# Side-chain swaps at a nanobody interface with ClpS

The target was the ATP-dependent Clp protease adapter ClpS from the Rhizobium/Agrobacterium group.

Target sequence: MANQVGLKQQTATKPKVERPKLYKVLLHNDDYTPREFVVLVLKVVFRMGEEASQKVMITAHRMGSCVVVVCPKDVAETKVTEAMDLAKDAEFPLMFTAEPEE

Starting nanobody (VHH), numbered sequentially along the chain: QVQLVESGGGLVQAGDSLRLACAASGITINDYTMGWFRQAPGKEREYIARIIRGLDFTYYADSVKGRYTISRDNAKNTAYLQMNSLKPEDTANYYCAARGKGKRGSLIEGYDYWGQGTQVTVSS

The predicted pose of the binder on its target:
Amino acid sequence: MANQVGLKQQTATKPKVERPKLYKVLLHNDDYTPREFVVLVLKVVFRMGEEASQKVMITAHRMGSCVVVVCPKDVAETKVTEAMDLAKDAEFPLMFTAEPEE
Amino acid sequence: QVQLVESGGGLVQAGDSLRLACAASGITINDYTMGWFRQAPGKEREYIARIIRGLDFTYYADSVKGRYTISRDNAKNTAYLQMNSLKPEDTANYYCAARGKGKRGSLIEGYDYWGQGTQVTVSS
């Protein structure tokens, strides 16, 4: 057991607990990816129900994009990577991004 | 060690059906895009169907669309190819293949693991 013998009168301040920054995962519309594929990715990668997946897909179609989920950075990046690897496997230009939430 | 073993081939008459199976060991097939290819004598190997890893999303070559169905049974770690309304031009050696994530396309080069093949012969 190494024990530090401190000779300085430095205060041992406890570090502040920082909340993880949250990120929005966005689904972006494109003209080529079949709707059925988009819904499947939302259900499988993001664990969304059928109705919610359809709504997100329709919103992205109408508005250009839609927020899928808000989560910590590491989770958001992992989910984006998983979704885009599936799109790559299926040869669709489907795109998800992760952006900081303000 | 990864192994893919095809079965279910044979000699049938035109109009018949066959079901091919691809039993996998050393991988979990749901983590792979599973594909079926075929090669007739003197011809290049031809893509015919695939099922996307982790999804119930399938693709078919035009030559077999509407006649063939690819499926996956994760509990048996086995992929299947149901072939209906067989024609003499479907005569070929049929190969199962597995493609890791992040690879694109129906290209042979993207598939990491291959079975030995099973022969299907369709007589008129």
């Amino acid at each position: 057991m190494a024990n530090q013998v401190g000779l300085k009168q430095q205060t041992a301040t406890k570090p502040k607990v920082e909340r993880p920054k949250l990120y929005k995962v966005l689904l972006h519309n494109d003209d080529y990816t079949p709707r059925e594929f988009v819904v499947l990715v939302l259900k499988v990668v993001f664990r969304m129900g059928e109705e919610a997946s359809q709504k997100v897909m329709i919103t992205a179609h109408r508005m250009g994009s839609c927020v899928v989920v808000v989560c910590p950075k590491d989770v958001a990046e992992t989910k984006v990577t998983e979704a885009m690897d599936l799109a790559k496997d299926a040869e669709f230009p489907l795109m998800f991004t992760a952006e900081p939430e303000e | 060690q990864v192994q893919l073993v095809e079965s279910g081939g044979g000699l049938v008459q035109a109009g018949d059906s066959l079901r091919l199976a691809c039993a996998a060991s050393g991988i979990t097939i749901n983590d792979y895009t599973m594909g079926w290819f075929r090669q007739a004598p003197g011809k290049e190997r031809e893509y015919i169907a695939r099922i996307i890893r982790g999804l119930d999303f399938t693709y078919y070559a035009d030559s077999v669309k509407g006649r063939y169905t690819i499926s996956r049974d994760n509990a048996k770690n086995t992929a299947y190819l149901q072939m209906n309304s067989l024609k003499p031009e479907d005569t070929a050696n049929y190969y199962c293949a597995a493609r890791g994530k992040g690879k694109r396309g129906s290209l042979i080069e993207g598939y990491d693991y291959w079975g030995q093949g099973t022969q299907v012969t369709v007589s008129s």

All structures and binding outcomes described here were computational predictions, and none was measured experimentally.

## CDR2 and its neighbours along the target helices

The first variant combined R50L in CDR2 with G102Q in CDR3 and was computed to be strongly unfavorable against the starting design, which remained the baseline. Binder R50 had only grazed target D89, A90 and E91, while the backbone of binder G102 had hydrogen-bonded to D89. The variant could not be placed reliably on the target. Glutamine may have crowded a turn suited to glycine, but the loss of the arginine could equally have been responsible.

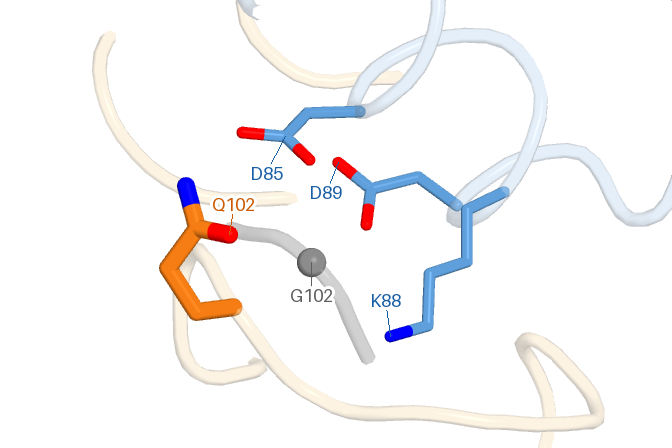
G102Q overlaid on the baseline pose near target D85, K88 and D89, with the old side chain gray, the new one orange and target residues blue. Dashes in these pictures mark polar contacts in a single prediction; some don't hold up in repeat predictions, and the text doesn't count them.

L55R in CDR2 with R104L in CDR3 was also computed to be strongly unfavorable. Binder L55 had rested in a hydrophobic patch formed by target F37, L40, V44 and L86, and binder R104 had lain against target K88. No dependable binding arrangement emerged. A charged group is costly to bury among nonpolar side chains, which made L55R a plausible cause.

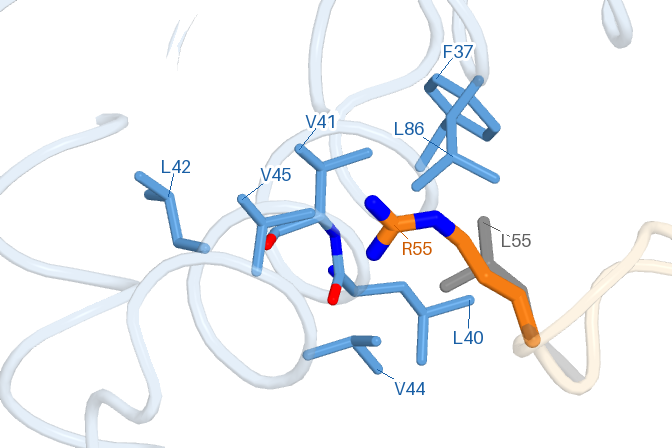
L55R overlaid on the baseline pose, with target F37, L40, V44 and L86.

Pairing L55I with the CDR3 swap K101Y gave a result computed to be highly unfavorable. Binder K101 had made only marginal contact with target D85 and D89, and the new contacts could not be assigned with confidence. Isoleucine is as hydrophobic as leucine but branches closer to the backbone, so the patch may have been sensitive to shape, unless the bulky tyrosine was the obstacle.

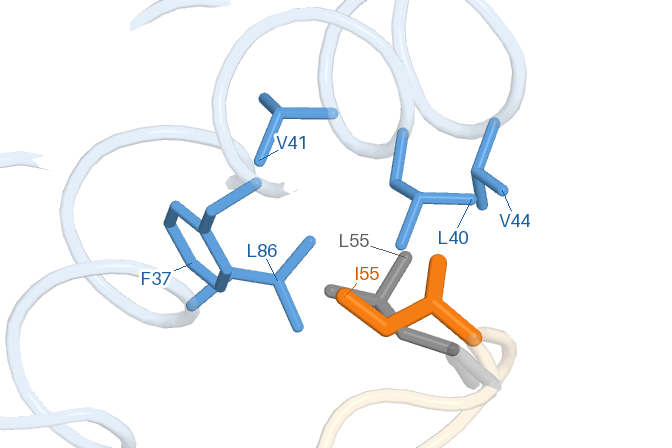
L55I beside target F37, L40, V41, V44 and L86.

The variant carrying R53P and K101G was computed to be unfavorable by a wide margin. Binder R53 in CDR2 had formed a salt bridge with target D89 and leaned on target L86. Proline cannot supply that charge and restricts the backbone, whereas glycine loosens it. Either swap could have distorted its loop, and no reliable complex was predicted.

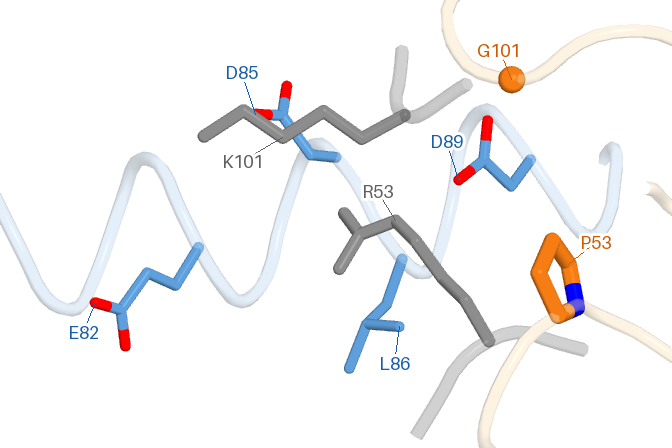
R53P and K101G near target E82, D85, L86 and D89.

R50Y together with R53Q was computed to be strongly unfavorable. Both binder arginines had been near target D89, R53 in a salt bridge and R50 at the edge of contact, and the variant's position on the target was uncertain. Removing positive charge opposite an acidic stretch was a reasonable explanation, although the swaps were not separated.

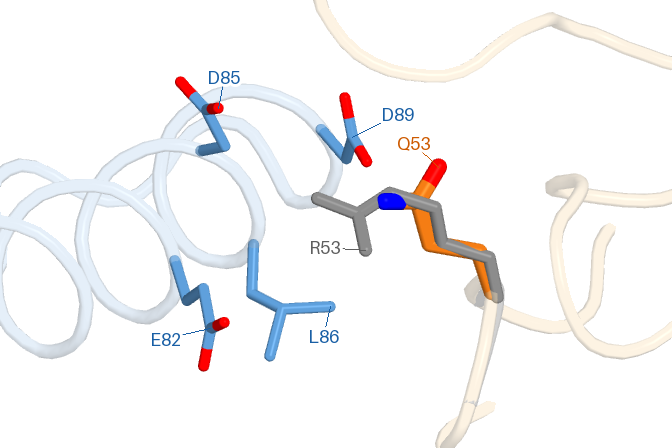
R53Q overlaid on the baseline pose, with target E82, D85, L86 and D89.

The CDR2 swaps F57L and Y59F were computed to be strongly favorable, and both entered the baseline. Binder F57 had contacted target E36, F37, L40 and F92, whereas the smaller leucine reached only F37. Removing the hydroxyl of binder Y59 ended its hydrogen bond to the target A90 backbone, and the remaining ring sat against A90 and F92, a nonpolar surface that plausibly suited phenylalanine.

Elsewhere, binder T33 in CDR1 gained a hydrogen bond to target D89, and binder R50 gained one to the D89 backbone. Binder I52 lost contact with target A90, binder L55 with target F37, and binder R53 lost its salt bridge to D89. The improvement could not be assigned to either swap alone.

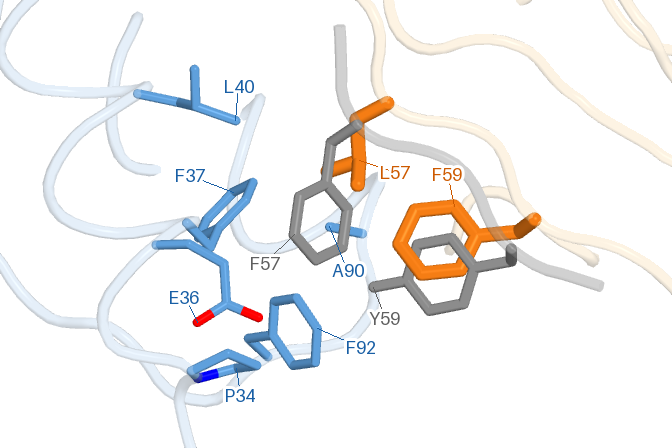
F57L and Y59F with target P34, E36, F37, L40, A90 and F92.

## The loops around target D89 and E91

In CDR3, R99F with K103G was computed to be highly unfavorable. In the baseline, binder R99 had formed salt bridges with target D85 and D89, whereas phenylalanine merely rested against D89. Binder position 103 stayed peripheral. Nearby polar contacts were reshuffled, with binder R53 gaining a salt bridge to D89 and binder R50 losing one. A nonpolar ring beside carboxylates, or a more flexible loop, may have accounted for the penalty.

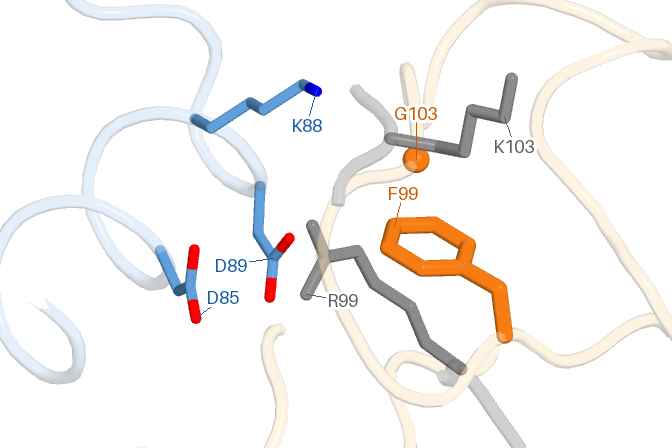
R99F and K103G near target D85, K88 and D89.

A variant with T33K in CDR1 and S106G in CDR3 was computed to be strongly unfavorable. Binder T33 had hydrogen-bonded to target D89, and binder S106 had bonded to target E91 through both backbone and side chain. No trustworthy placement was obtained. Despite its complementary charge, lysine may have been too long for the threonine site, and glycine removed the serine hydroxyl.

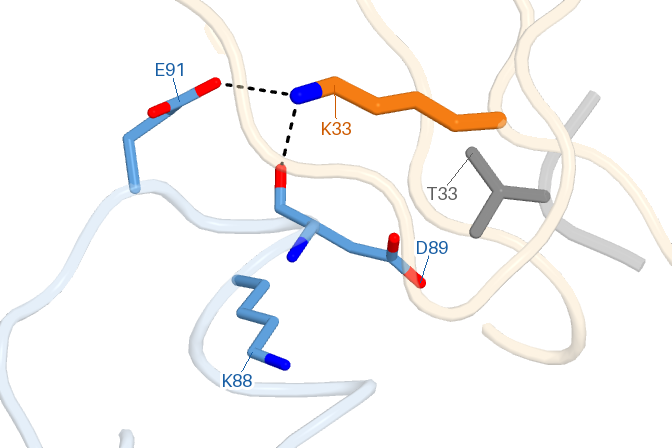
T33K beside target K88, D89 and E91.

The reversion L57F, combined with R99H, was computed to be favorable and became the baseline. The restored ring again spanned target E36, F37, L40 and F92. Binder H99 stayed against target D89 without the arginine's salt bridges. Binder I52, R53 and L55 recovered their respective contacts with target A90, D89 and F37, while the R53 bridge to target E82 and the contacts of binder K101 and G102 with target D85 disappeared. Fuller hydrophobic coverage may have outweighed these losses, which hinted that the earlier gain had owed more to Y59F than to F57L.

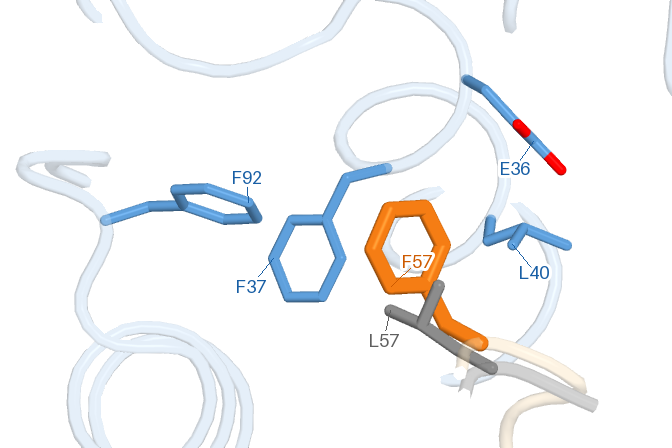
L57F with target E36, F37, L40 and F92.

R104Y and S106K, both in CDR3, were computed to be unfavorable as a pair. Binder R104 had formed a salt bridge with target E91, and tyrosine replaced it with uncharged contact against target K88 and E91. Binder K106 kept the backbone hydrogen bond to E91 but lost the side-chain one. A backbone bond to target D89 also shifted from binder G105 to G102. Poorer polar pairing with E91 was a likely cost.

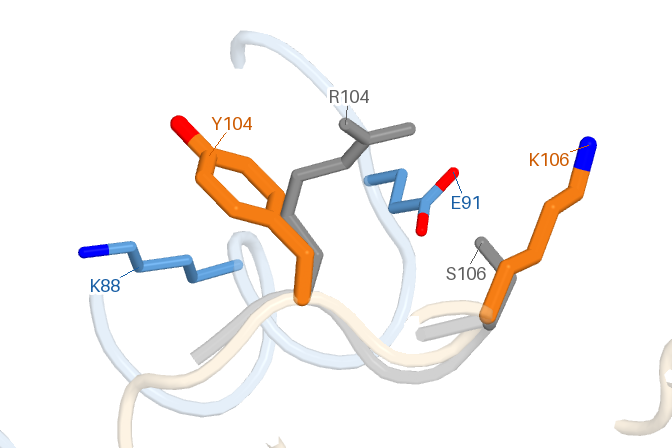
R104Y and S106K beside target K88 and E91.

Combining T33I with K103M was computed to be strongly unfavorable. Isoleucine still touched target D89 but could not hydrogen-bond to it as threonine had. Methionine at binder position 103, like lysine, only brushed target K88 and D89. The lost hydroxyl was the clearest change and suggested that D89 needed a polar partner here, although the lost lysine charge could have contributed.

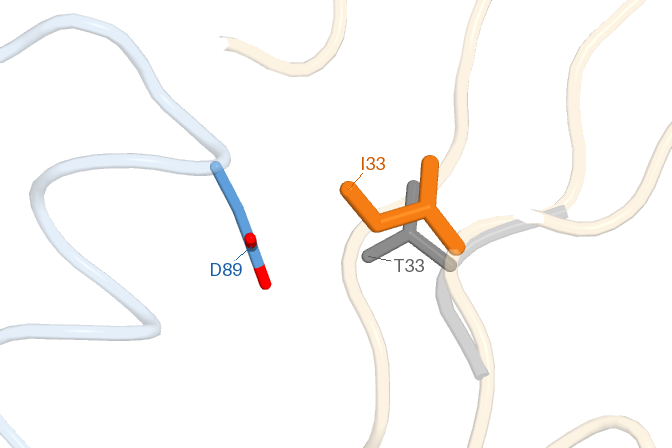
T33I next to target D89.

## The surface around target F37 and F92 and its polar border

F59Y with G102M was computed to be unfavorable by a large margin. Binder F59 had covered target A90 and F92, and binder G102 had made slight contact with target D85 and K88. The variant had no well-defined bound position. The outcome was consistent with a preference for phenylalanine at 59, with a need for glycine at 102, or with both.

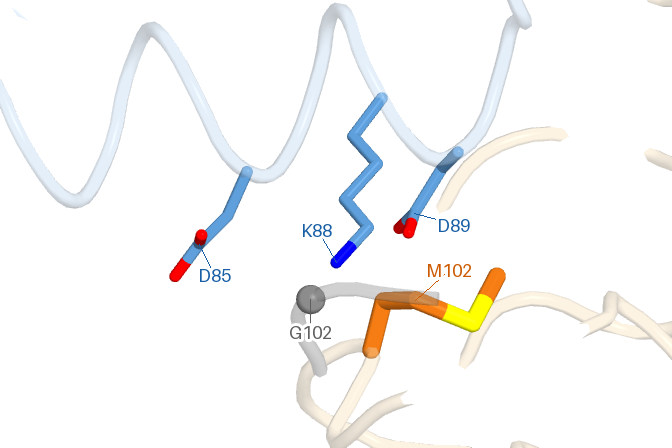
G102M near target D85, K88 and D89.

The adjacent CDR2 swaps G54R and L55R were computed to be highly unfavorable. Binder G54 had just reached target V44, and binder L55 had nestled against target F37, L40 and V44. As with the earlier L55R variant, no reliable complex emerged, reinforcing the inference that this patch accommodated charge poorly.

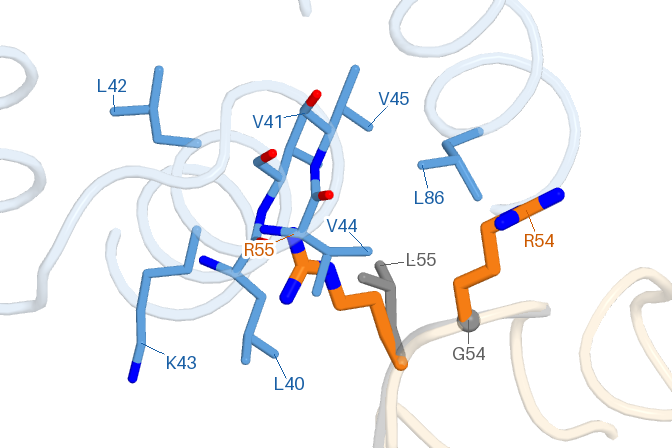
G54R and L55R overlaid on the baseline pose, with target L40, K43, V44 and L86.

When R50G accompanied F57L, the result was computed to be strongly unfavorable. Binder R50 had hydrogen-bonded to the target D89 backbone, and binder F57 had spanned target E36, F37, L40 and F92. The new geometry was too uncertain to interpret. Because leucine at 57 had been tolerated in an earlier baseline, suspicion fell mainly on R50G, although the surrounding sequence differed.

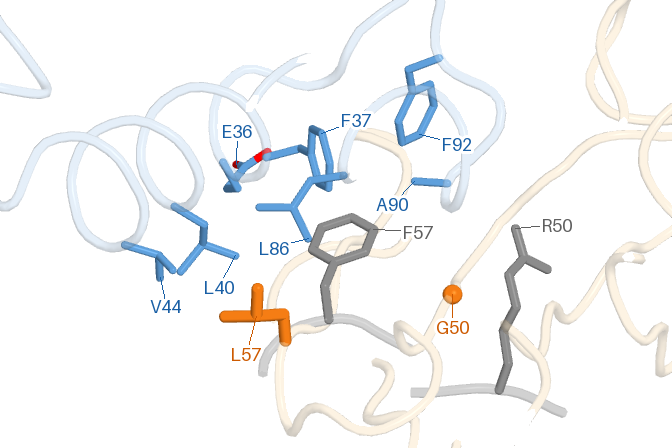
F57L and R50G with target E36, F37, L40, A90 and F92.

F57Y with K103Y was computed to be favorable, and both swaps were carried forward. Binder Y57 retained the ring contacts with target E36, F37, L40 and F92. Binder Y103 made a backbone hydrogen bond to target D89, which the lysine had scarcely contacted, and binder R53 added a salt bridge to target D85. Since the new bond at 103 came from the backbone, tyrosine may have helped by adjusting the loop's shape, but neither swap was tested alone.

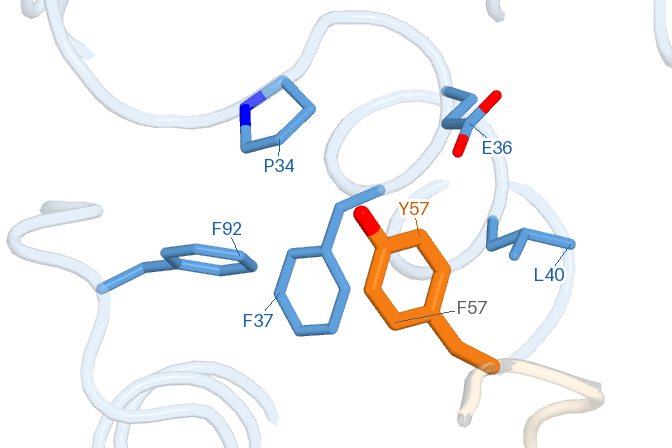
F57Y with target P34, E36, F37, L40 and F92.

## The flanks at target V44 and E91

G54K and L55V together were computed to be unfavorable. Binder K54 made fuller contact with target V44 than glycine had. Binder V55 kept target L40 and V44 but no longer reached F37 or L86, and the salt bridge from binder R53 to target D85 was lost. Valine appeared too short to fill the patch.

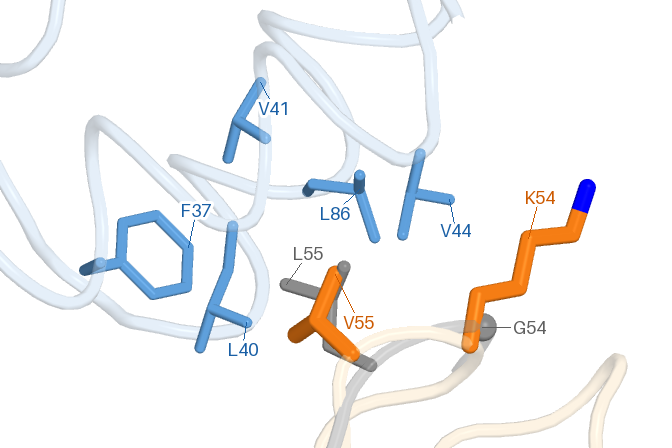
G54K and L55V beside target F37, L40, V41, V44 and L86.

Paired instead with R104Y, L55V was again computed to be unfavorable. Valine showed the same shortened reach, and binder Y104 lay against target K88 and E91 without the arginine's salt bridge. Binder R50 acquired its own bridge to E91, which apparently did not make up the difference.

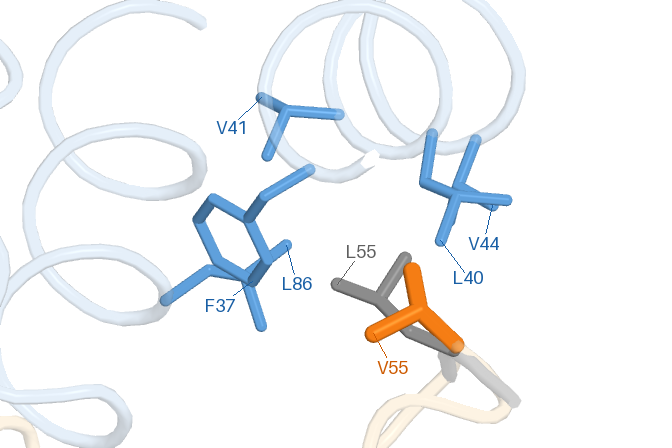
L55V with target F37, L40, V41, V44 and L86.

The combination of R50K and R104Y was likewise computed to be unfavorable. Binder R50 had hydrogen-bonded to the backbones of target D89 and A90. Lysine kept the D89 bond and formed a salt bridge with target E91 but lost the A90 bond, perhaps because it lacked arginine's broad, forked head. Binder Y104 again gave up the E91 bridge, and the links from binder R53 to target D85 and from binder Y103 to target D89 disappeared.

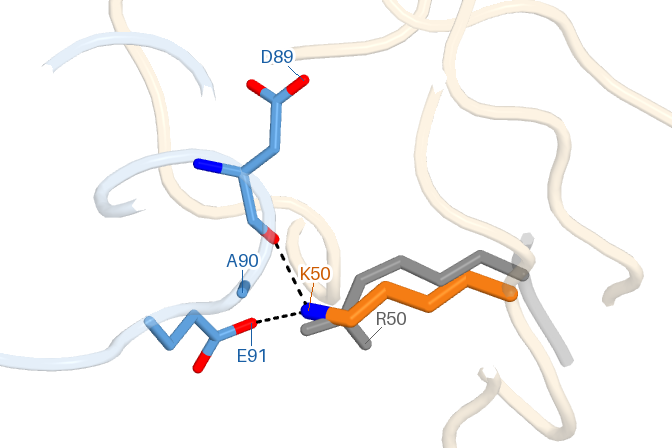
R50K beside target D89, A90 and E91.

R50K with L55V was computed to be strongly unfavorable. Lysine again exchanged the bond to target A90 for a bridge to target E91, valine again fell short of target F37 and L86, and binder Y103 lost its bond to target D89. Disturbing polar and hydrophobic contacts within CDR2 at once may have compounded the cost, although the contacts did not clearly explain its size.

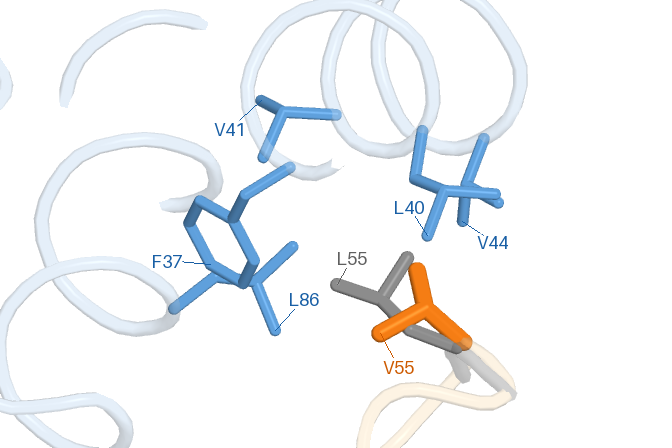
L55V among target F37, L40, V41, V44 and L86.

## What the target wants from a binder

The best design overall was the variant that introduced F57Y and K103Y. It differed from the start by F57Y, Y59F, R99H and K103Y, was computed to be strongly favorable in comparison, and had a confidently predicted interface.

Final sequence: QVQLVESGGGLVQAGDSLRLACAASGITINDYTMGWFRQAPGKEREYIARIIRGLDYTFYADSVKGRYTISRDNAKNTAYLQMNSLKPEDTANYYCAAHGKGYRGSLIEGYDYWGQGTQVTVSS

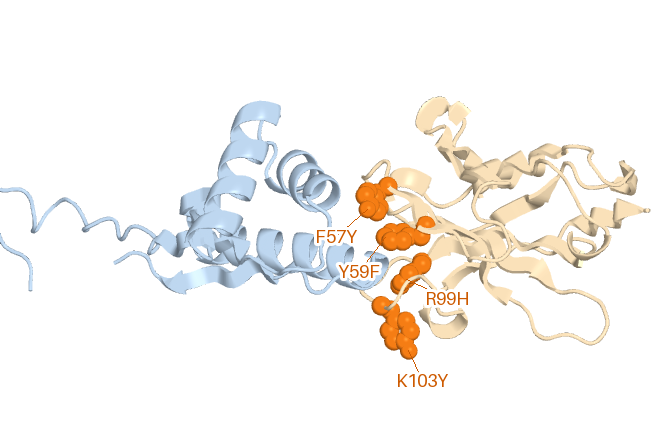
The whole final complex, with the target pale blue, the binder pale orange and the side chains that differ from the start as orange spheres.

Because swaps always came in pairs, preferences at single positions remained inferences. On the hydrophobic side, the predictions favored leucine at binder position 55, long enough to reach target F37, L40, V44 and L86. They also favored an aromatic ring at binder position 57 across target E36, F37, L40 and F92, and phenylalanine at binder position 59 over target A90 and F92. Binder I52, which was never varied, also lay against A90.

On the polar side, the predictions favored surrounding target D89 with hydrogen-bonding and charged partners. These were a small hydroxyl side chain at binder position 33, a polar residue such as histidine at 99, arginine at 53 bridging to target D85 and D89, and arginine at 50 reaching the target D89 and A90 backbones. The backbones of binder Y103 and G105 completed this network, while binder R104, G105 and S106 engaged target E91.

The predictions went against variants that put a charged, shorter or differently branched residue at binder position 55, placed nonpolar side chains at 33 or 99, or replaced G102, S106 or the arginines at 50, 53 and 104. Added positive charge was not enough by itself, and even conservative swaps could be costly. The favored binder filled the hydrophobic patch and offered D89 and E91 polar groups of suitable length and shape.